An aspartate in an exposed loop sits at the heart of this site, with acidic neighbours and a hydrophobic patch close by. It belongs to the target, a bacterial YtoQ family protein, and the binder is a nanobody. All structures and binding effects here are computed, and nothing has been measured.

Target sequence: MSDEKRVRDDLIIYAAGEIHSDWRDQLRGHLEELGIDIHVVGPQEVHDRSDSVGEDILGEQPAPVYRDLMGARVNTLRTRVLMQRADVCVAYFGPKYKQWNTALDAGAAIASGVPLILVRSEENVHALKELDALASLTVETLEQAAQAVAYIFE

Starting nanobody: QWQLVESGGGLVQAGGSLRLSCTASGFTFRYFTMAWYRQTAGNEREWVAFISGRGRIKYAKSVKGRFTISRDNAKNTVYLQMNSLKPEDTAVYYCATKKLDRRTGRGVLYWGQGTPVTVSS

Predicted starting complex, target first:
């Protein structure tokens, strides 16, 4: 009973990236293949819930810009809380989606002293050069990110 | 440098119980999934149970309800409590975890030396 409610000393990854693909499940699968049981957290992946959460908590807003602002404030609160508990941030910049929020989260990890593993495709090399310079490690694949995480705990 | 050392095997009558232990070193035990496998003569090793670093547990059908896996992270030890033993449980029991194979980049099973269990009728 009480053990379920205590914060365990579990290893936590904050998985920053787009919420439209299964890349976090791919990362979990690679970690599982390496025998590592790590808690992977990240942004709200249910798009409608992410969009509506401000109004769900604070009530209906008079215009879309205020709905967006309220949602953004709750979502950034979530990210701040989860990032402060993370042992490592894995920021995934895949080939398909523009990732301004991912870059924001990666920057927040660096500023908060959370080690950053940057995962980027070839098309993002130039665009991400400053994050690359600040990251603890830059890799090209989710498999490589999982290997780096697993090595930490060998 | 990784080491898994099984103990607790032996001879027991059907219906009896044994508790196997496996002490690990060379890696950060509490984060790794630990498993038990068993092997009868002339056969491949058969998965029996696993317990993840966070305590997620799964059993093979043939042992569910009779065997209990547990771990003590302070002692770097995983246990297999085997109750209601049957002659078909006779095997060498192996402790296992996954280790990165640097050649392929994948996790491969890393084994202890095994502890023999014989269940007589």
């Amino acid at each position: 009973m009480s053990d379920e409610k205590r914060v365990r000393d579990d290893l936590i990854i904050y998985a920053a990236g787009e919420i439209h693909s299964d890349w976090r499940d791919q990362l979990r699968g690679h970690l599982e293949e390496l025998g590592i049981d790590i808690h992977v957290v990240g942004p709200q992946e249910v798009h409608d819930r992410s969009d509506s959460v401000g109004e769900d908590i604070l009530g209906e807003q008079p215009a879309p810009v205020y709905r967006d602002l309220m949602g953004a404030r709750v979502n950034t609160l979530r990210t701040r809380v989860l990032m402060q508990r993370a042992d490592v941030c894995v920021a995934y910049f895949g080939p398909k989606y523009k990732q301004w929020n991912t870059a924001l989260d990666a920057g927040a990890a660096i500023a908060s002293g959370v080690p950053l593993i940057l995962v980027r495709s070839e098309e993002n090399v130039h665009a991400l050069k400053e994050l690359d310079a600040l990251a603890s490690l830059t890799v090209e694949t989710l498999e490589q990110a999982a290997q780096a995480v697993a090595y930490i705990f060998e | 440098q990784w080491q898994l050392v099984e103990s607790g095997g032996g001879l027991v009558q059907a219906g009896g119980s044994l508790r196997l232990s496996c002490t690990a070193s060379g890696f950060t035990f509490r984060y790794f999934t630990m498993a038990w496998y068993r092997q009868t003569a002339g056969n491949e090793r058969e998965w029996v149970a696993f317990i993840s670093g966070r305590g997620r547990i799964k059993y093979a059908k043939s042992v569910k309800g009779r065997f209990t896996i547990s771990r003590d992270n302070a002692k770097n030890t995983v246990y297999l409590q085997m109750n209601s033993l049957k002659p078909e449980d006779t095997a060498v029991y192996y402790c296992a975890t996954k280790k990165l194979d640097r050649r392929t980049g994948r996790g491969v099973l890393y084994w202890g030396q095994g502890t023999p269990v014989t269940v007589s009728s």

Numbering is sequential along each chain, not by an antibody scheme. That aspartate, Asp37, meets both CDR1 and CDR2 of the starting nanobody. CDR1 also reaches the target's terminal Phe153 and Glu154, while CDR3 touches its helical residues Glu33, Leu34 and Gln147. Each step mutates the baseline, the best design so far, and is compared with it. Only predicted gains carry forward.

## Step 1: Y31N and K98N

Tyr31 in CDR1 rests against target Leu11 and Phe153 and pairs its backbone with that of Asp37. Lys98 in CDR3 lies against target Gly35. Changing both to asparagine gives a predicted loss. No reliable pose emerges, so lost aromatic packing is only a guess, and either mutation could be responsible.

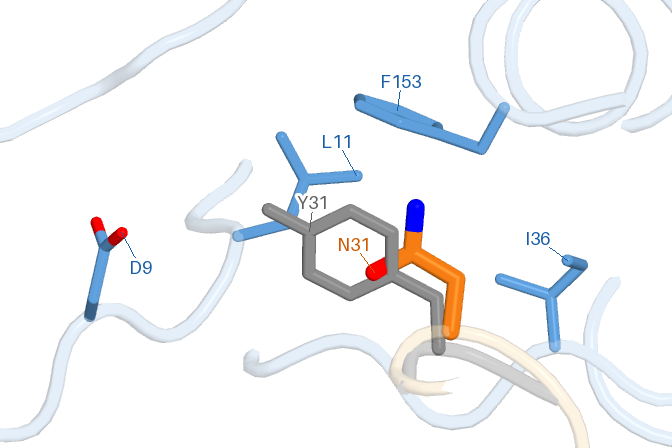
Y31N is laid onto the baseline pose near target Leu11, Ile36 and Phe153, with the old side chain gray, the new one orange and target residues blue. Here and below, any dashes link polar atoms that lie close in one sampled model; the description keeps to bonds found in a majority of the models.

## Step 2: T28A and I57T

Thr28 in CDR1 touches target Phe153 and hydrogen-bonds to its backbone through both main chain and hydroxyl. Ile57 in CDR2 has no stable partner. The outcome is a predicted loss, with the binder's placement uncertain. Removal of the hydroxyl is a plausible cause, though this step does not isolate it.

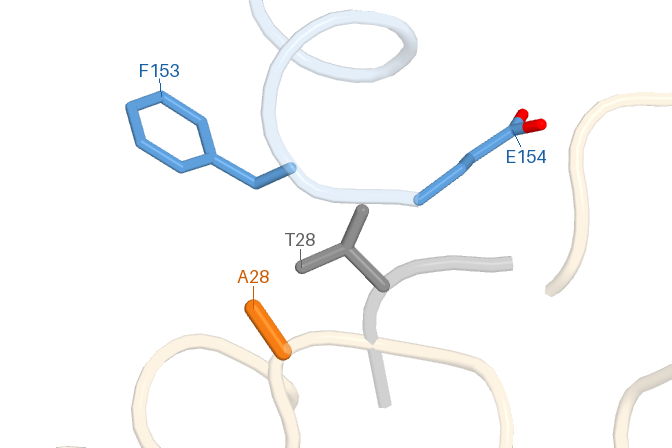
T28A is shown beside target Phe153 and Glu154.

## Step 3: G26H and T28L

Both mutations lie in CDR1, where Gly26 grazes target Glu154 and Thr28 bonds to the Phe153 backbone. A predicted loss follows, and the new contacts cannot be assigned. Leucine cannot replace threonine's side-chain hydrogen bond, and histidine may crowd the space glycine leaves open.

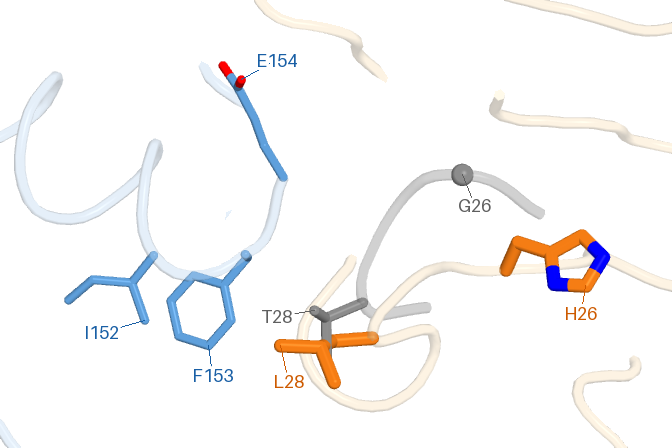
G26H and T28L appear with target Ile152, Phe153 and Glu154.

## Step 4: F27L and S52R

Phe27 in CDR1 leans on target Glu154, and Ser52 in CDR2 hydrogen-bonds to target Asp37. Together the mutations produce a predicted loss. Arginine would seem to suit this acidic surface, but without a dependable pose the contacts offer no explanation.

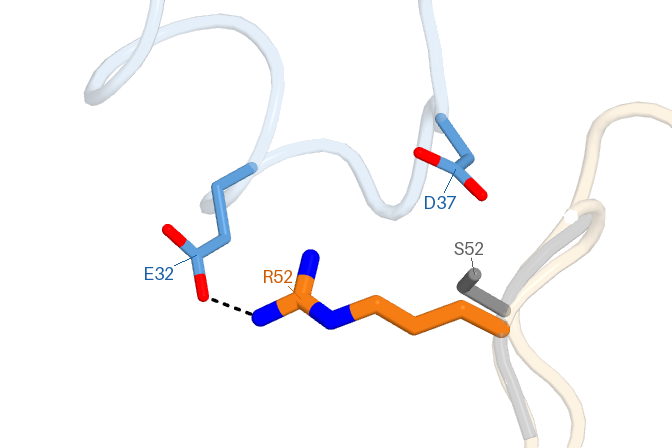
S52R is shown near target Glu32 and Asp37.

## Step 5: F32R and S52K

Phe32 in CDR1 sits against target Ile36 and Phe153, while the binder's Ser52 bonds to Asp37. The pair brings a predicted gain and enters the baseline.

The binder's Arg32 keeps the Ile36 contact and hydrogen-bonds to the Phe153 backbone. Its Lys52 lies along Asp37 and forms a salt bridge with target Glu32. Nearby, binder Arg30 bonds to the backbone of target Asp9, and Tyr31 reaches target Asp10 and Ile38. Long, basic side chains may suit these carboxylates and backbone carbonyls, but neither mutation can be credited alone.

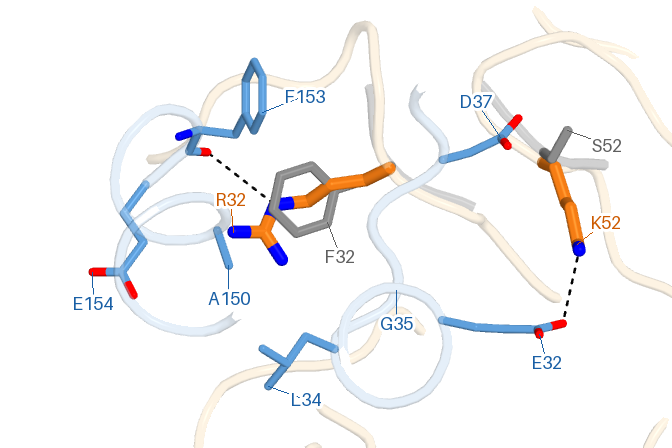
F32R and S52K appear among target Glu32, Gly35, Asp37 and Phe153.

## Step 6: T33N

Thr33 in CDR1 lies against target Gly35, and their backbones share a hydrogen bond. Asparagine yields a predicted gain and is carried forward.

Asn33 keeps the same contacts while its neighbours shift. Binder Arg32 bonds to the backbone of target Leu34. Thr28 trades its packing and backbone pairing with Phe153 for a bond to the Glu154 backbone, and Arg30 releases the Asp9 backbone. The benefit may therefore be indirect, arising from how CDR1 settles.

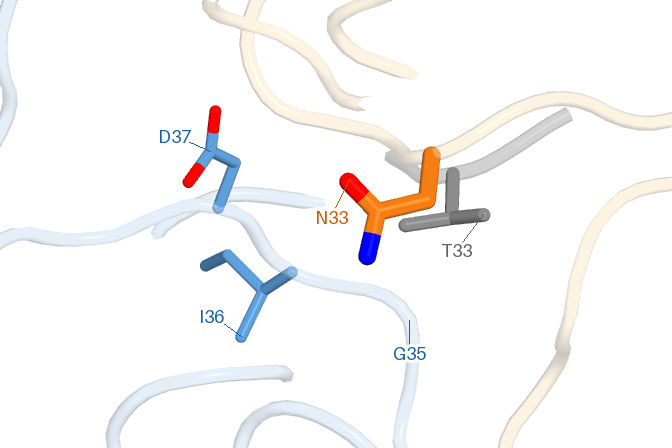
T33N is shown beside target Gly35, Ile36 and Asp37.

## Step 7: R54K and L100N

Arg54 in CDR2 lies across target Asp37 and His39, holding Asp37 by a salt bridge and a backbone hydrogen bond. Leu100 in CDR3 only brushes target Leu34 and Gln147. The predicted loss is large, and no trustworthy pose remains. Lysine keeps the charge but lacks arginine's flat hydrogen-bonding head, which may matter, as may the added polarity at position 100.

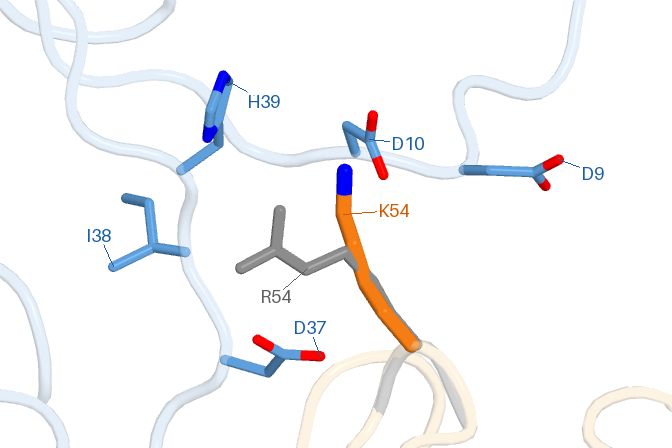
R54K is laid onto the baseline pose near target Asp10, Asp37 and His39.

## Step 8: F27G and Y31N

In CDR1, Phe27 now only skims target Glu154, while Tyr31 covers target Leu11 and Phe153. Shrinking both rings away results in a predicted loss.

Asn31 keeps the backbone pairing with Asp37, adds a side-chain bond to that backbone and still touches Phe153, but it misses Leu11. Binder Thr28 slips back to Phe153, and Arg32 and Lys98 lose their bonds to target Leu34 and Glu33. An extra polar bond probably cannot replace the tyrosine ring, although Gly27 may also loosen the loop.

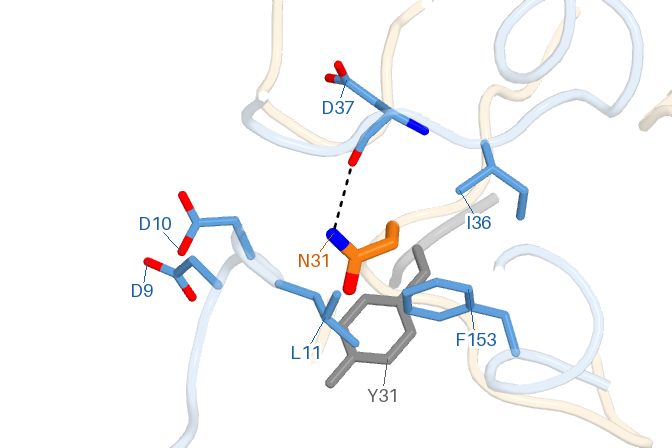
Y31N appears with target Leu11, Ile36, Asp37 and Phe153.

## Step 9: T28A

The binder's Thr28 holds the backbone of target Glu154 through its main chain and its hydroxyl. On its own, alanine causes a predicted loss. Ala28 rests on Phe153 without those bonds, and added contacts from binder Arg54 to target Asp10 and His39 do not compensate. The hydroxyl likely helps secure the target's C-terminus, consistent with steps 2 and 3.

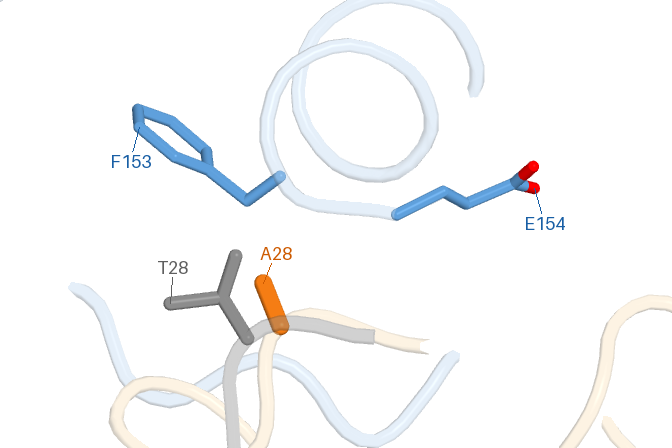
T28A is drawn next to target Phe153 and Glu154.

## Step 10: Y31D and L100V

The binder's Tyr31 packs against target Leu11 and Phe153, and its Leu100 lightly contacts target Leu34 and Gln147. This variant shows a large predicted loss and cannot be placed with confidence. Aspartate removes the ring and brings negative charge toward target Asp9, Asp10 and Asp37, a likely mismatch. The shorter valine may contribute too.

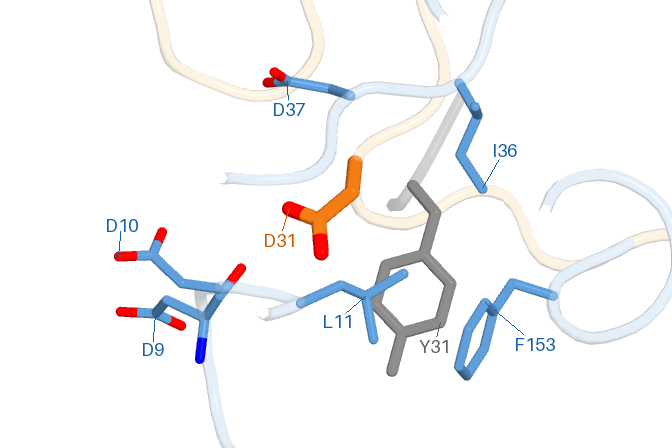
Y31D is laid onto the baseline pose among target Asp9, Asp10, Leu11, Asp37 and Phe153.

## Step 11: I57T and R102L

Neither Ile57 in CDR2 nor Arg102 in CDR3 makes lasting contact with the target. The result is a predicted gain, and both mutations join the baseline.

Leu102 now lies against target Tyr151, and binder Leu100 settles onto Gln147 in the same helix. Thr57 still has no regular partner. Hydrophobic contact with the tyrosine ring is the likelier source of the gain, though the mutations are not separated here.

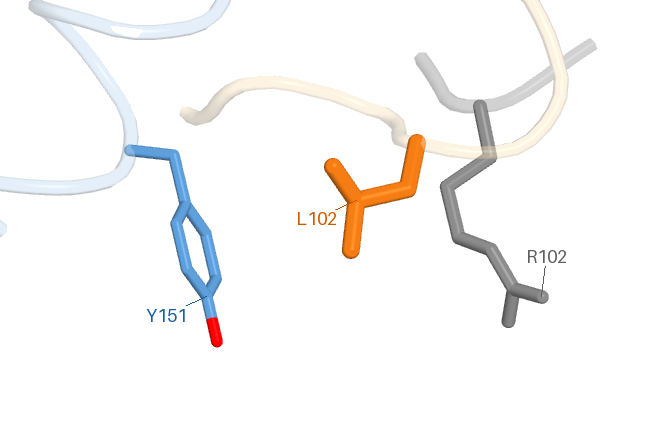
R102L is shown beside target Tyr151.

## Step 12: R54E and L102T

The binder's Arg54 forms a salt bridge with target Asp37 and a hydrogen bond with His39, while its Leu102 covers target Tyr151. A large predicted loss follows.

Glu54 keeps the backbone hydrogen bond but sets a negative charge beside Asp37, and Thr102 leaves Tyr151. A salt bridge from binder Arg106 to target Glu33 does not rescue the variant. Repulsion and lost packing probably both count.

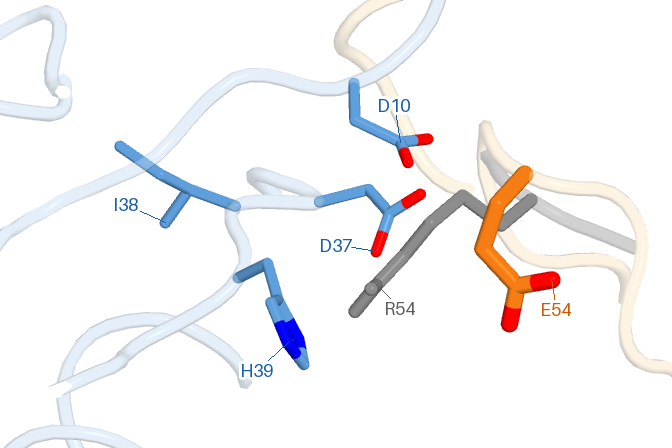
R54E appears with target Asp10, Asp37, Ile38 and His39.

## Step 13: F50R and G53K

In CDR2, Phe50 just reaches target Glu32, and the Gly53 backbone hydrogen-bonds to target Asp37. Making both basic leads to a large predicted loss.

Lys53 gains a salt bridge with target Asp10 and a bond to the Asp9 backbone, while Arg50 finds no steady partner. However, binder Arg54 loses its packing and backbone bond with Asp37, and Asn33 no longer packs against Gly35. The new side chains may disturb contacts worth more than those they add.

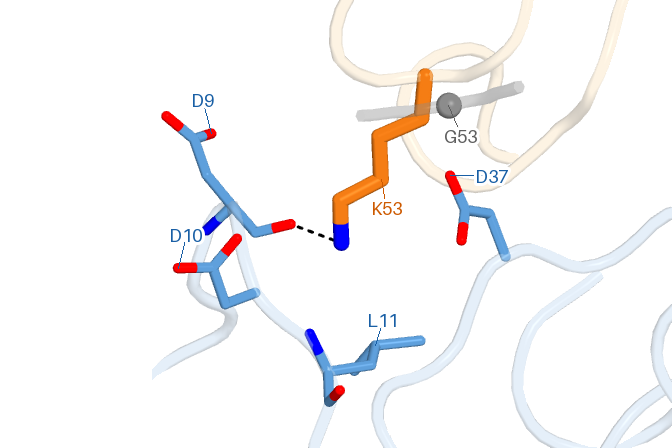
G53K is shown near target Asp9, Asp10, Leu11 and Asp37.

## Step 14: N33H

The binder's Asn33 touches target Gly35 and pairs with its backbone. Histidine leaves predicted binding essentially unchanged, so asparagine stays. His33 preserves the pairing, bonds to target Glu32 and touches Asp37, while binder Lys52 moves from Asp37 to a salt bridge with Glu32. These exchanges may roughly cancel.

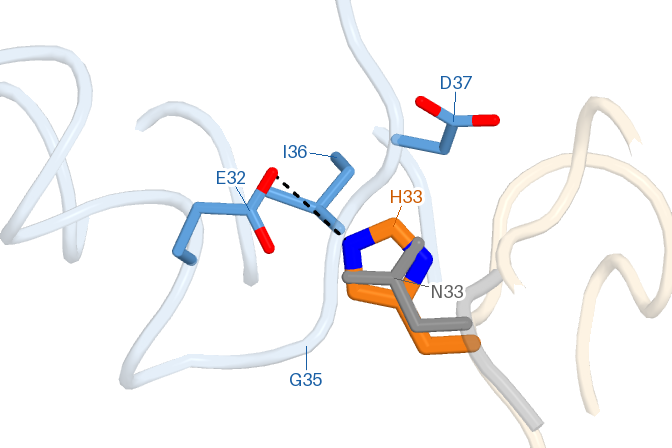
N33H appears beside target Glu32, Gly35, Ile36 and Asp37.

## Step 15: R30G and L100V

Arg30 in CDR1 forms a salt bridge with target Asp9, and Leu100 in CDR3 rests on target Gln147 and Tyr151. Shortening both incurs a large predicted loss. Gly30 has no stable contact, Val100 only grazes target Leu34, and binder Arg32 loses its bond to that residue's backbone. Either the missing charge pair or the missing helix packing could explain the result.

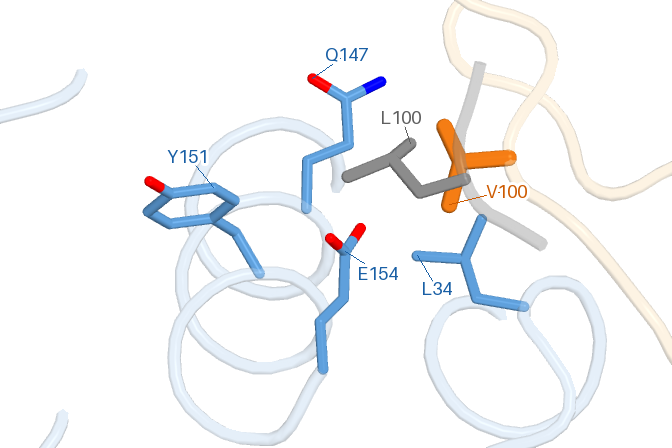
L100V is shown among target Leu34, Gln147, Tyr151 and Glu154.

## Step 16: R32F and N33S

In CDR1, Arg32 bonds to the backbones of target Leu34 and Ala150, and Asn33 sits on target Gly35. The prediction is about level, and the baseline stands. Phe32 packs against target Gly35, Ile36, Phe153 and Glu154, while Ser33 keeps only the backbone pairing. Aromatic packing seems able to stand in for arginine's hydrogen bonds in this setting.

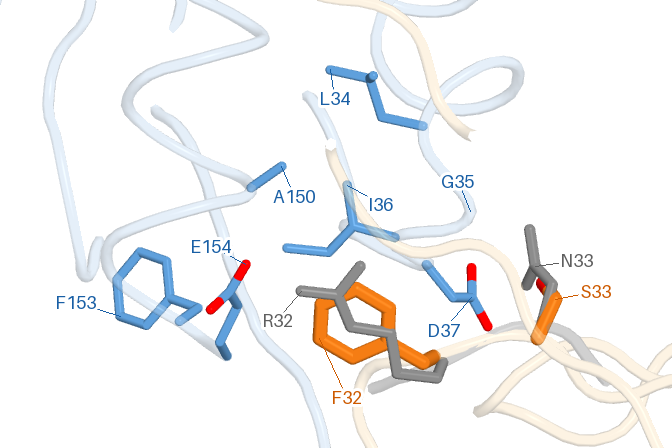
R32F and N33S appear with target Leu34, Gly35, Ile36, Ala150 and Phe153.

## Step 17: K52S

Lys52 in CDR2 lies along target Asp37. Restoring serine makes no appreciable predicted difference, and lysine is retained. Ser52 hydrogen-bonds to Asp37, apparently an even trade, which suggests that this baseline does not need a positive charge here.

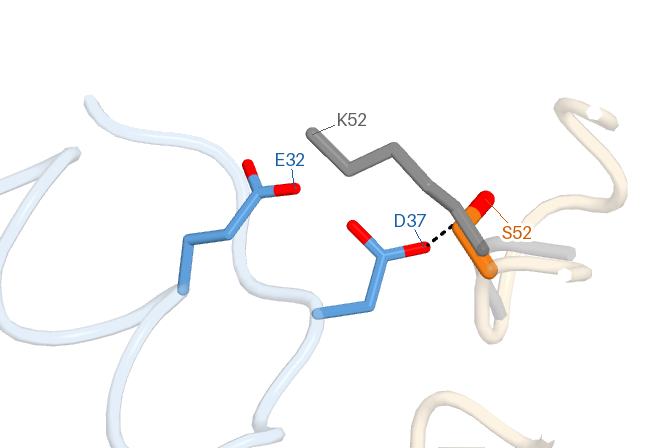
K52S is shown near target Glu32 and Asp37.

## The resulting design

The best design is the baseline from step 11, carrying F32R, T33N, S52K, I57T and R102L. It shows a large predicted gain over the start, with moderate confidence in the modelled interface.

Final nanobody: QWQLVESGGGLVQAGGSLRLSCTASGFTFRYRNMAWYRQTAGNEREWVAFIKGRGRTKYAKSVKGRFTISRDNAKNTVYLQMNSLKPEDTAVYYCATKKLDLRTGRGVLYWGQGTPVTVSS

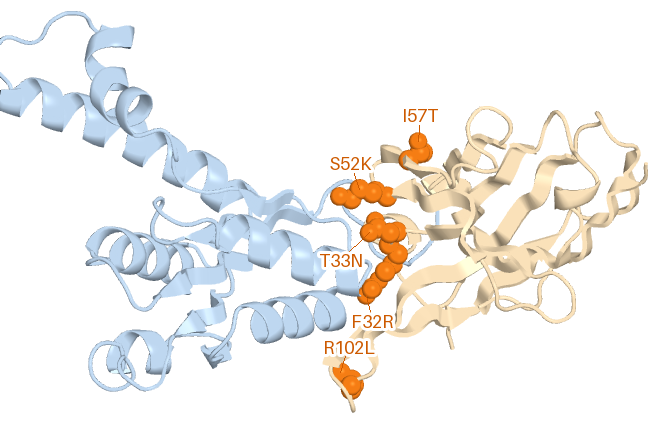
The final complex shows the target in pale blue and the binder in pale orange, with side chains that differ from the start as orange spheres.

## What this target wants

The predictions favor a CDR1 whose backbone pairs with target Asp37 and Gly35 through binder positions 31 and 33. Around that pairing, they favor a hydroxyl at 28 for the target's terminal backbone and an aromatic ring at 31 for Leu11 and Phe153. Arginine suits binder position 54, facing Asp37 and His39, and position 30, facing Asp9. In CDR3, leucines at 100 and 102 cover the target helix bearing Gln147 and Tyr151. Of these side-chain preferences, only Thr28 is tested alone, and the rest are inferred from paired mutations.

Binder positions 32, 33 and 52 appear more tolerant. Arginine or phenylalanine can serve at 32, and lysine or serine at 52. At 33, asparagine is favored over threonine, with histidine comparable, as is serine alongside Phe32.

The predictions disfavor variants that put acids at binder positions 31 or 54, or that shorten the side chains carrying the interface. They also caution against adding positive charge simply because the site is acidic, since a new salt bridge may not repay disturbing CDR2's hold on Asp37.